# A nanobody against a DUF4258 protein: fitting grease and charge together

How do you cover an oily patch when it is surrounded by charge? That was the problem posed by this site on a DUF4258 domain-containing protein from Lachnospiraceae. A helix offered isoleucine, valine and leucine beside an arginine, while a neighboring strand displayed serine and glutamates. Burying grease pays, but taking water from a polar group costs something unless a new partner replaces it.

Here was the target: MEIVDLIVGRLHETIRNGEIGLDYTFDCNREKNKSFDREYNLSISKKEEILLKLEREHYVKSEESMNKEHINDTVHIFKINEKLMPRYDELADYRLVCIYIKVTWPEGKEPMFIISFHEDEEI

And here was the starting nanobody: QVQLQESGGGLVQPGGSLRLSCAASGSTPRFFVMGWYRQAPGKQRELVAAIFGTTYTKYADSVKGRFTISRDNAKNTVYLQMNSLKPEDTAVYYCTALGLGYPGLYWGQGTQVTVSS

In silico complex, binder last:
């Protein structure tokens, strides 16, 4: 077990043992998050399921937040590929989607914020 | 360049106490996790304790209740208070930190702790 595995472990513990709105929350006001939810008809429980699949190999990096609401917070970035069904796809085929996930724990404070949960725009 | 420097290791009798310190030097980023690993001869390196920020801590089962990790809010310094030491705690103790960027992982050179009568 390496120290980076502890980031993933804390994330899993928060989702498994916490309550939404108290221990963690999704930022549902960001347009990229909202449009991603609509495009793939994502429920909160589906997003939680995907978060619980995160492992070390999905961790990208940590950096300082550029968001004015989270100034000086450290954000942790993950990418994971998931097969998702587009809401309006006439062919009704699953699409392999790379999901960009950004989370933070403000210094010593709950809740954990899932700042980003949307399709990775590139690369 | 970031360097992590451990101090406070040494020889102690069973039941004794030691306090390890680890300070970062150089042009250091803010570390969001700091911790301690140890490696005994012939064994794999194992996590002893980690602290996220100043309040969220994790411990190996073998040290819970005996060891306490803490961190100075104003400094990139982490401490390990080791009480009720046992011969099984004999190892080289390494400071480690996770900071910004990729891979963002830093290691100290280690300090020897020997618990022996």
């Amino acid at each position: 077990m390496e120290i980076v595995d502890l980031i993933v472990g804390r994330l899993h513990e928060t989702i498994r043992n916490g309550e939404i709105g108290l221990d963690y929350t999704f930022d549902c006001n960001r347009e990229k998050n909202k449009s991603f939810d609509r495009e793939y008809n994502l429920s909160i429980s589906k997003k939680e399921e995907i978060l619980l699949k995160l492992e070390r190999e999905h961790y990208v990096k940590s950096e300082e937040s550029m968001n004015k609401e989270h100034i000086n917070d450290t954000v942790h970035i993950f990418k994971i590929n998931e097969k998702l069904m587009p809401r309006y796809d006439e062919l009704a085929d699953y699409r392999l989607v790379c999901i960009y996930i950004k989370v933070t724990w403000p210094e010593g404070k709950e809740p954990m914020f899932i700042i980003s949960f949307h399709e990775d725009e590139e690369i | 360049q970031v360097q992590l420097q451990e101090s406070g290791g040494g020889l102690v009798q069973p039941g004794g106490s030691l306090r390890l310190s680890c300070a970062a030097s150089g042009s250091t980023p803010r570390f969001f996790v700091m911790g301690w690993y140890r490696q005994a001869p012939g064994k794999q390196r194992e996590l002893v304790a980690a602290i996220f920020g100043t309040t969220y801590t994790k411990y190996a089962d073998s040290v819970k209740g005996r060891f306490t990790i803490s961190r100075d809010n104003a400094k990139n310094t982490v401490y390990l208070q080791m009480n009720s030491l046992k011969p099984e705690d004999t190892a080289v103790y390494y400071c480690t930190a996770l900071g910004l960027g990729y891979p963002g992982l830093y290691w100290g050179q280690g300090t020897q702790v020997t618990v022996s009568s």

The structures and binding changes I describe were all computed, and none was observed in an experiment. Numbering runs sequentially along each chain, without an antibody scheme. Every swap was made in the binder and judged against the baseline, the best design up to that point.

## Trial 1

With p.Leu98Phe and p.Leu100Phe, the binder was predicted to be looser than the baseline. These CDR3 leucines had rested against the target, Leu98 on Val4 and Ile7, and Leu100 on Glu63 and Glu64. Rigid rings may have fitted poorly, but the variant could not be placed reliably.

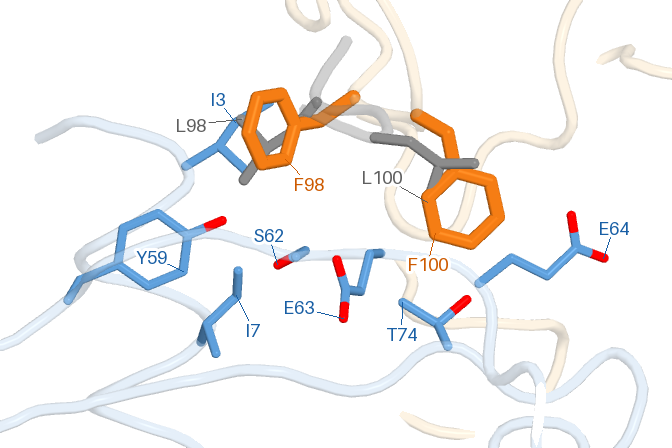
Swaps p.Leu98Phe and p.Leu100Phe near target Ile7, Glu63 and Glu64, with old side chains gray, new ones orange and target residues blue. Only one of the repeated predictions is pictured each time, with dashes for its possible hydrogen bonds; the text counts only contacts that most of the models share.

## Trial 2

After p.Gly101Asn and p.Tyr102Lys, the model showed a loss in affinity. In CDR3, Gly101 had made a backbone-to-backbone hydrogen bond with target Ser62, while Tyr102 only grazed target Val60 and Lys61. The new pose was uncertain, leaving the cause open.

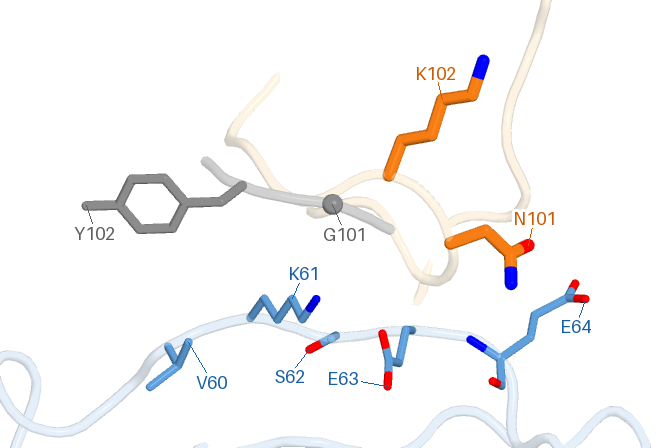
Swaps p.Gly101Asn and p.Tyr102Lys overlaid on the earlier pose, beside target Val60, Lys61 and Ser62.

## Trial 3

Introducing p.Phe32Leu and p.Tyr56Leu lowered the predicted affinity. Phe32 in CDR1 had spanned target Ile7, Ser62, Thr74 and His76. Tyr56 in CDR2 had lain against target Arg10 and hydrogen-bonded to Glu13, which leucine's side chain cannot do. No trustworthy pose emerged to show which change mattered.

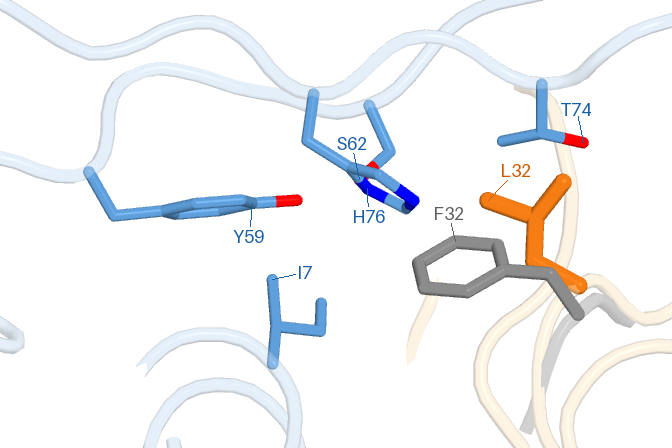
Swap p.Phe32Leu near target Ile7, Ser62, Thr74 and His76.

## Trial 4

Where p.Arg30Lys, p.Leu100Val and p.Tyr102Glu were made, computed affinity climbed sharply, and this became the baseline. Lys30 in CDR1 kept the hydrogen bond to the backbone of target Asn72 but dropped the one to Thr74. Val100 shifted from target Glu63 and Glu64 to Ser62 and Glu63, while Glu102 merely brushed Val60.

Perhaps the compact valine sat better against the strand. Still, these contacts hardly explained so large a gain, and no single swap could claim it.

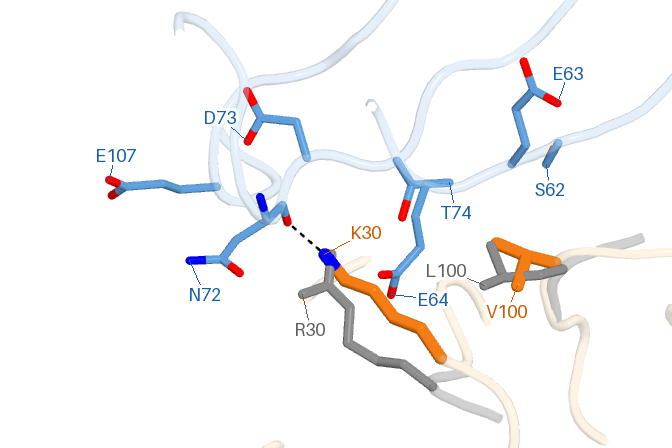
Swaps p.Arg30Lys and p.Leu100Val near target Ser62, Glu63, Asn72 and Thr74.

## Trial 5

For predicted binding, p.Gly35Lys with p.Tyr56Ile was strongly detrimental. Gly35, at the end of CDR1, had been just within reach of target Ile3, so a long, charged side chain may have had no room. Isoleucine also removed the hydroxyl that bonded to target Glu13. The pose was too doubtful to test either idea.

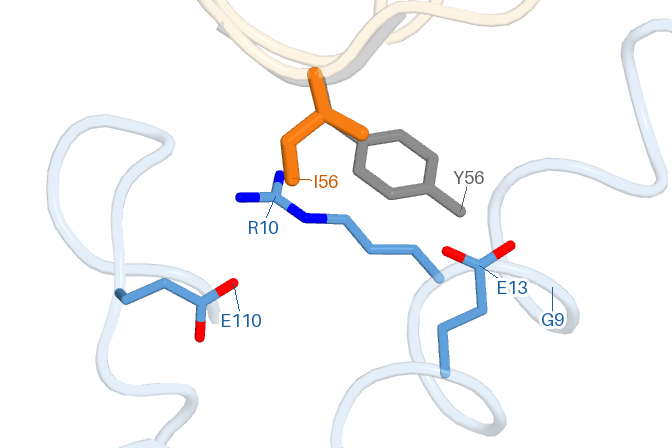
Swap p.Tyr56Ile overlaid on the earlier pose, beside target Arg10 and Glu13.

## Trial 6

As for p.Tyr56Leu with p.Leu98Arg, the binder ended up binding far worse in the model. Leu98 had been touching target Ile3 and Val4, unwelcoming company for a charge, and Tyr56 again gave up its ring and hydroxyl. Without a dependable pose, both explanations remained inferences.

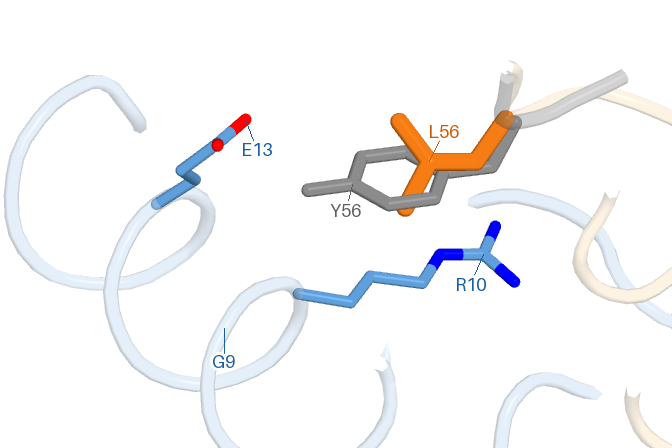
Swap p.Tyr56Leu overlaid on the earlier pose, next to target Arg10 and Glu13.

## Trial 7

The combination of p.Phe32Tyr, p.Lys58Leu and p.Leu98Phe was predicted to be much looser. Tyr32 gained a hydrogen bond to target Arg10 but left Ser62. Phe98 extended its reach to target Ile7 and Tyr59. In CDR2, Leu58 traded a salt bridge with target Glu13 for contact with Leu6.

Meanwhile, binder framework residues Tyr37 and Arg45 lost polar links to target Glu2. The bulkier residues may have nudged the binder out of position despite their new contacts.

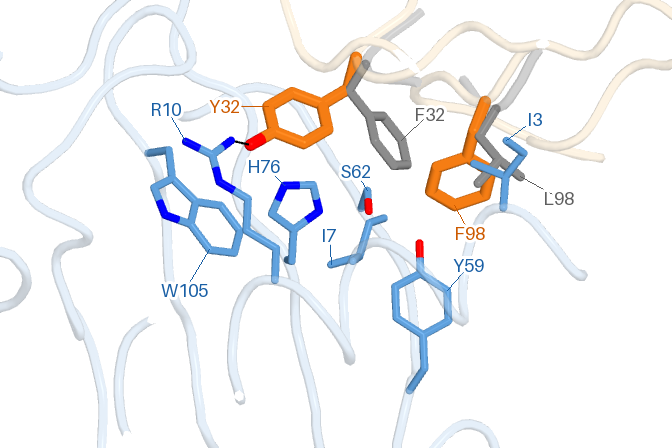
Swaps p.Phe32Tyr and p.Leu98Phe near target Ile7, Arg10 and Tyr59.

## Trial 8

After p.Phe52Val and p.Val100Tyr, predicted affinity fell steeply. Phe52 in CDR2 had touched target Leu6, Ile7, Arg10, His76 and Trp105, whereas valine reached only Leu6. Tyr100 added a hydrogen bond to target Thr74, but binder Lys30 lost its bond to target Asn72. The new bond apparently could not cover those losses.

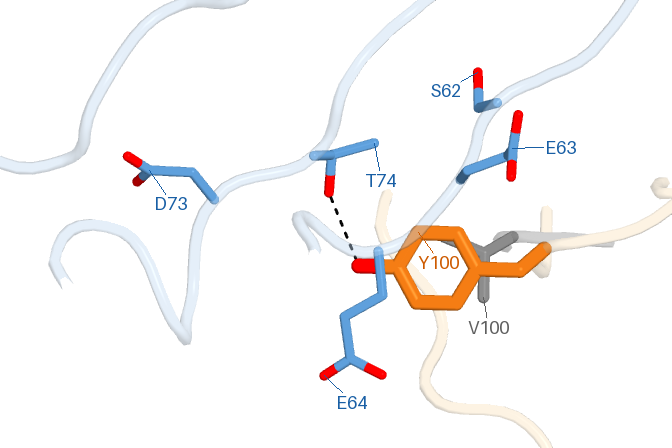
Swap p.Val100Tyr beside target Ser62, Glu63, Glu64 and Thr74.

## Trial 9

Introducing p.Phe52Asp, p.Tyr56Trp and p.Gly101His greatly lowered the computed affinity. Together they replaced the ring over the target helix with a charge, enlarged the residue beside target Arg10, and added bulk at the backbone bond to target Ser62. With no credible pose, I could not apportion blame.

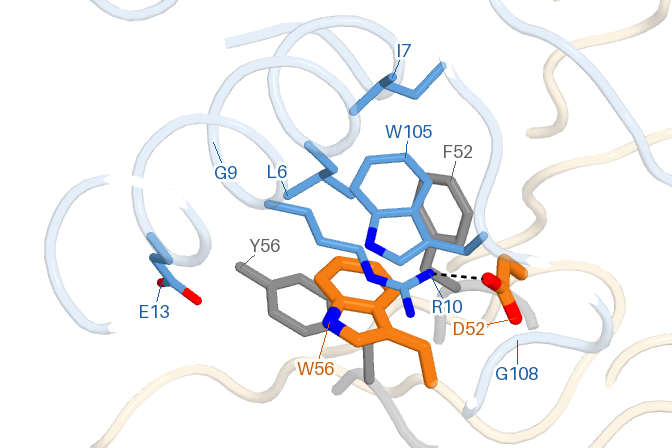
Swaps p.Phe52Asp and p.Tyr56Trp near target Leu6, Arg10, Glu13 and Trp105.

## Trial 10

Where p.Gly35Asn and p.Tyr56Leu were made, modelled affinity dropped a long way, and the pose was unresolved. Leucine again could not bond to target Glu13. Even a modest polar side chain at binder position 35 might have crowded target Ile3.

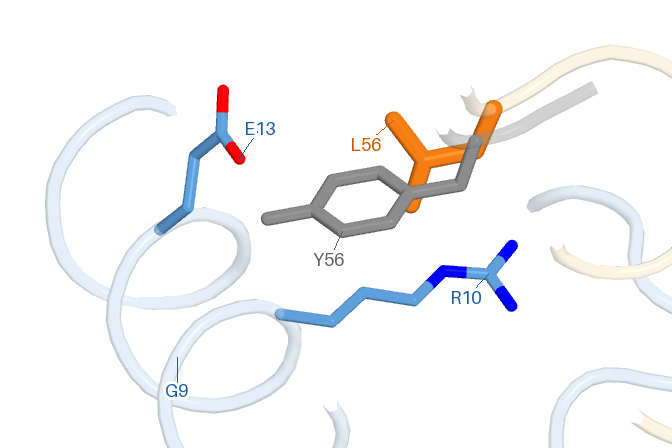
Swap p.Tyr56Leu beside target Gly9, Arg10 and Glu13.

## Trial 11

Together, p.Phe32Pro, p.Gly35Leu and p.Thr96Pro were highly detrimental to predicted binding. Phe32 lost its broad ring, while Gly35 and CDR3's Thr96 had both faced target Ile3. Leucine may have crowded that spot, and proline, lacking a backbone NH, may have disturbed the binder's strand at 96. The model found no convincing placement.

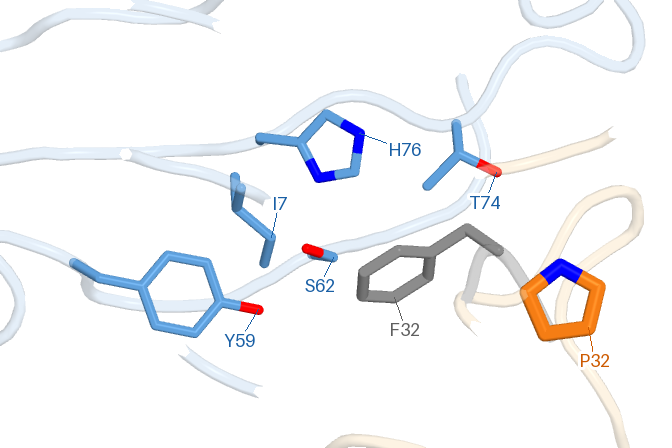
Swap p.Phe32Pro overlaid on the earlier pose, near target Ile7, Thr74 and His76.

## Trial 12

As for p.Phe32Pro with p.Lys58Leu, the binder ended up binding better by prediction, and both were carried into the baseline. Pro32 kept target Thr74 and His76 while releasing Ile7 and Ser62. Leu58 exchanged the salt bridge to target Glu13 for Leu6, which binder Leu47 now touched too.

Proline may have stiffened CDR1, and leucine may have extended the oily cover over the helix. Notice that each swap had already appeared in a losing combination, so a group's result need not describe its members.

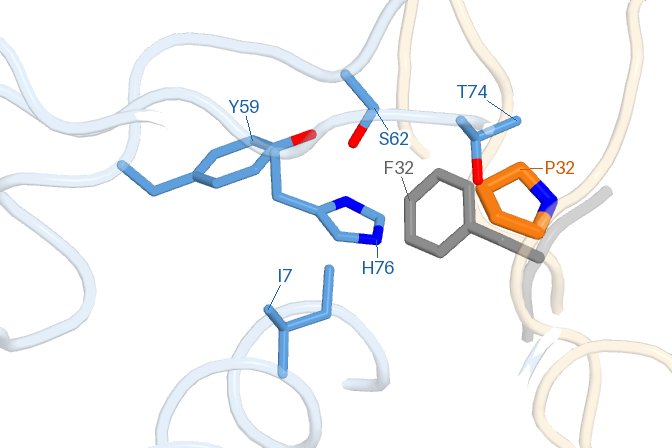
Swap p.Phe32Pro beside target Thr74 and His76.

## Trial 13

With p.Tyr56Leu and p.Gly101Gln, the binder was likely looser, according to the model. Leu56 retained target Arg10 and added Leu6. Gln101, however, lost the backbone bond to target Ser62 and only skimmed Glu64. That lost anchor was a plausible cause, although the missing tyrosine ring could also have mattered.

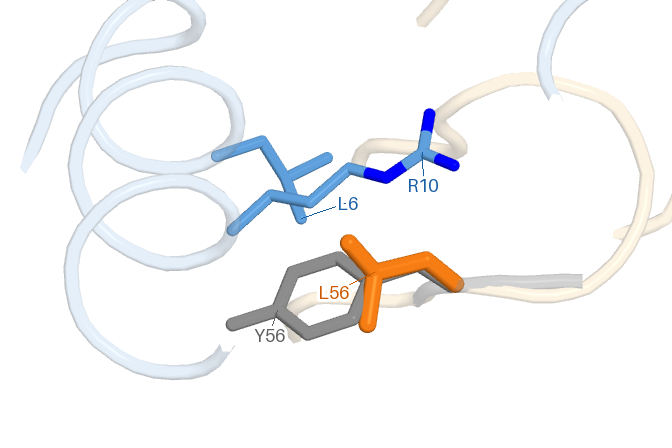
Swap p.Tyr56Leu near target Leu6 and Arg10, with the old binder overlaid on the new pose.

## Trial 14

After p.Leu58Phe, p.Gly99Val and p.Leu105Ser, the model showed a large loss in affinity. Phe58 did not hold target Leu6, and Val99 lost glycine's faint contact with target Ser62. In CDR3, Ser105 scarcely reached target Glu2, where leucine had rested. Binder Lys30 gained a salt bridge to target Glu64 but lost its bond to Asn72. The interface seemed to have loosened at several points.

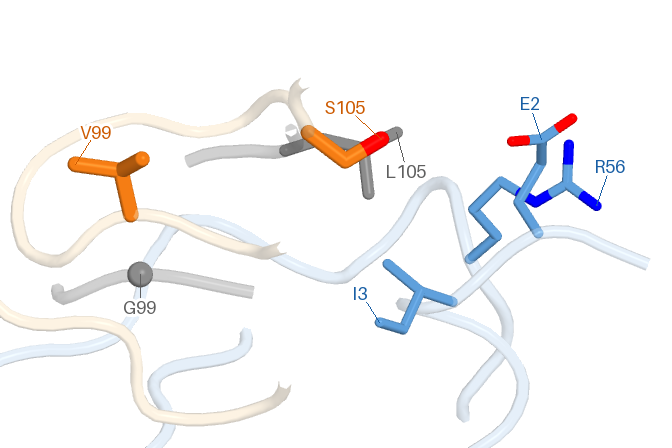
Swaps p.Leu105Ser and p.Gly99Val, with target Glu2, Ile3 and Arg56.

## Trial 15

Introducing p.Leu58Thr and p.Leu98Tyr cut the predicted affinity severely. One leucine had covered target Leu6, and the other Val4, Ile7 and Tyr59. Both replacements brought hydroxyls to largely oily surroundings, a possible penalty that the unreliable pose could not confirm.

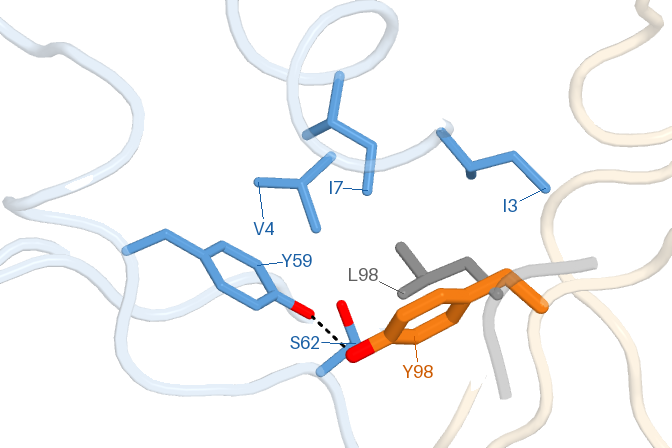
Swap p.Leu98Tyr near target Val4, Ile7 and Tyr59.

## Trial 16

Where p.Thr54Asp and p.Thr55Gly were made in CDR2, predicted affinity climbed, giving a new baseline. Thr54 had had no lasting partner, but Asp54 formed a salt bridge with target Arg10 and touched Glu107. Gly55 gave up contact with target Lys109, and binder Val33 picked up target Ile7. The charge pairing was an attractive explanation, though glycine's flexibility may have helped the loop settle.

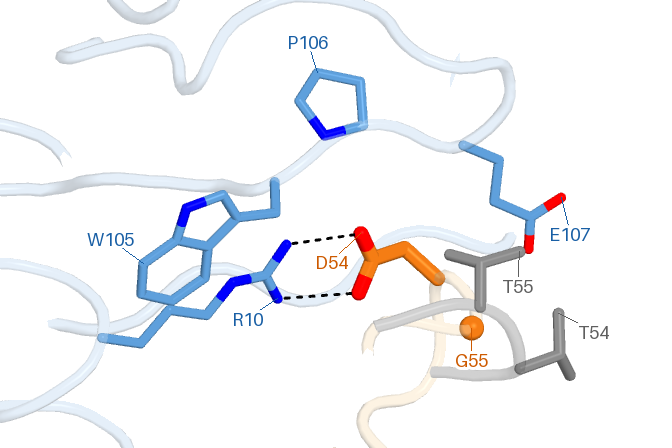
Swaps p.Thr54Asp and p.Thr55Gly near target Arg10 and Glu107, with the old binder overlaid on the new pose.

## Trial 17

For predicted binding, p.Phe52Asp, p.Asp54Ser and p.Gly101Asn were together about neutral, so the baseline stayed. Asp52 lost target Ile7 and Trp105 but took over the salt bridge to Arg10, to which Ser54 also hydrogen-bonded. Asn101 preserved the backbone bond to target Ser62 and added Glu63. Polar partners for the arginine may have offset the missing ring.

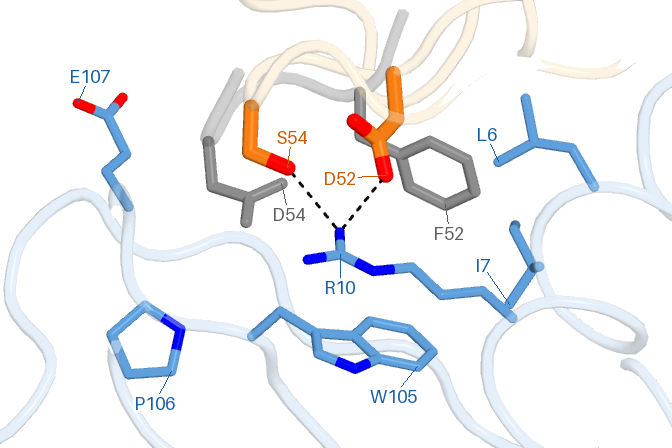
Swaps p.Phe52Asp and p.Asp54Ser near target Leu6, Arg10 and Trp105.

## Trial 18

As for p.Phe52Trp, p.Val100His and p.Pro103Ala, the binder ended up binding worse in the model. Despite its size, Trp52 lost target Ile7 and Trp105. His100 left target Ser62 and bonded to the backbone of Glu64, while Ala103 lost a marginal contact with target Val60. Binder CDR1 also lost contacts, suggesting that the larger rings had shifted the fit.

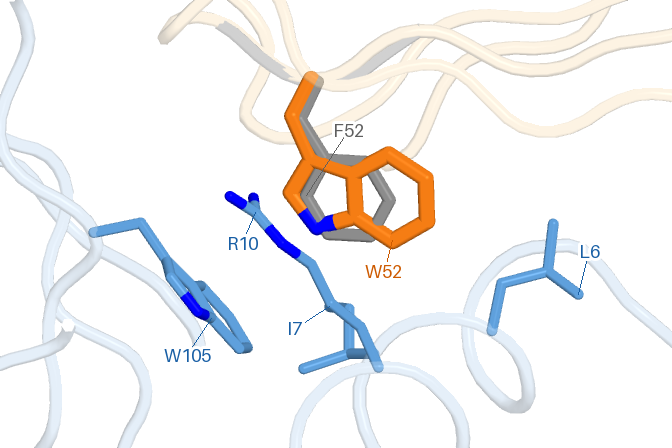
Swap p.Phe52Trp near target Leu6, Ile7, Arg10 and Trp105.

## Trial 19

With p.Val100Lys and p.Leu105His, the binder was predicted to be far looser. Lys100 made a salt bridge to target Glu64 but abandoned Ser62 and Glu63, and His105 moved from target Glu2 to Ile3. Binder Tyr37 lost its bond to the backbone of target Ile3. A new charge pair apparently could not replace the close fit.

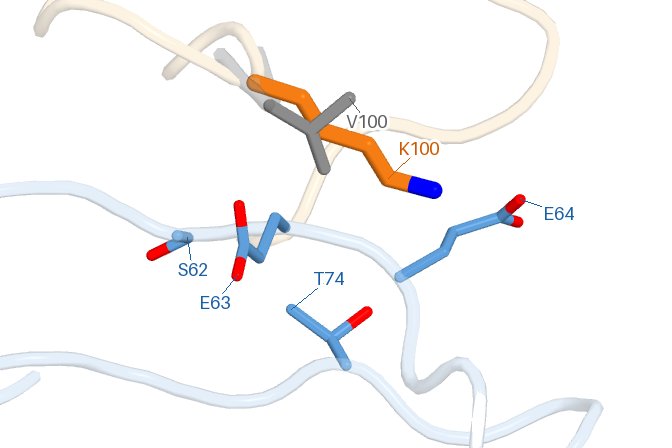
Swap p.Val100Lys beside target Ser62, Glu63 and Glu64.

## What this target wanted

The best design came from trial 16. It carried p.Arg30Lys, p.Phe32Pro, p.Thr54Asp, p.Thr55Gly, p.Lys58Leu, p.Leu100Val and p.Tyr102Glu, and was predicted to bind far better than the start, with a confidently modelled interface.

Its sequence was: QVQLQESGGGLVQPGGSLRLSCAASGSTPKFPVMGWYRQAPGKQRELVAAIFGDGYTLYADSVKGRFTISRDNAKNTVYLQMNSLKPEDTAVYYCTALGVGEPGLYWGQGTQVTVSS

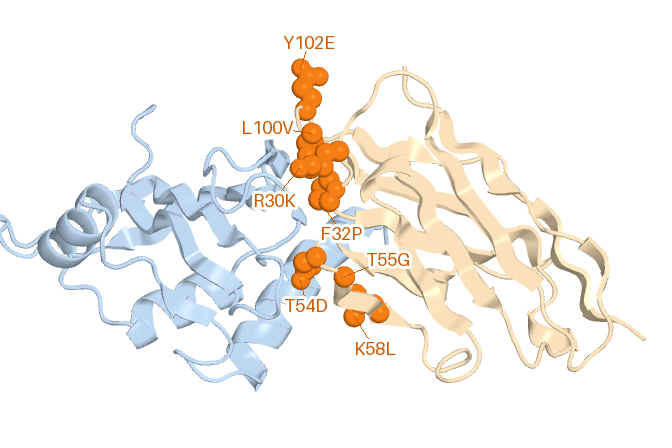
The whole final complex, with the target pale blue, the binder pale orange and side chains that differ from the start as orange spheres.

The predictions favored a fitted, mostly nonpolar cover over target Ile3, Val4, Leu6 and Ile7, supplied by binder Val33, Leu47, Phe52, Leu58, Thr96 and Leu98. Binder Tyr37 and Leu105 held the target's N-terminal end. At target Arg10, they favored a carboxylate partner, Asp54, alongside the rings of Phe52 and Tyr56, although an aspartate at 52 did about as well in one combination.

Along the target's strands, they favored compact binder residues: Pro32 against Thr74 and His76, Val100 against Ser62 and Glu63, and a residue at 101 that kept the backbone bond to Ser62. Binder Lys30 bonded to the backbone of target Asn72.

As for what to avoid, predicted affinity fell in every variant that added a side chain at binder position 35, replaced Tyr56 or Leu105, or put a ring or charge at 98 or 100. Those swaps always came with others, so these are trends. Across them, the predictions favored preserving the fit over adding bulk to win one more contact.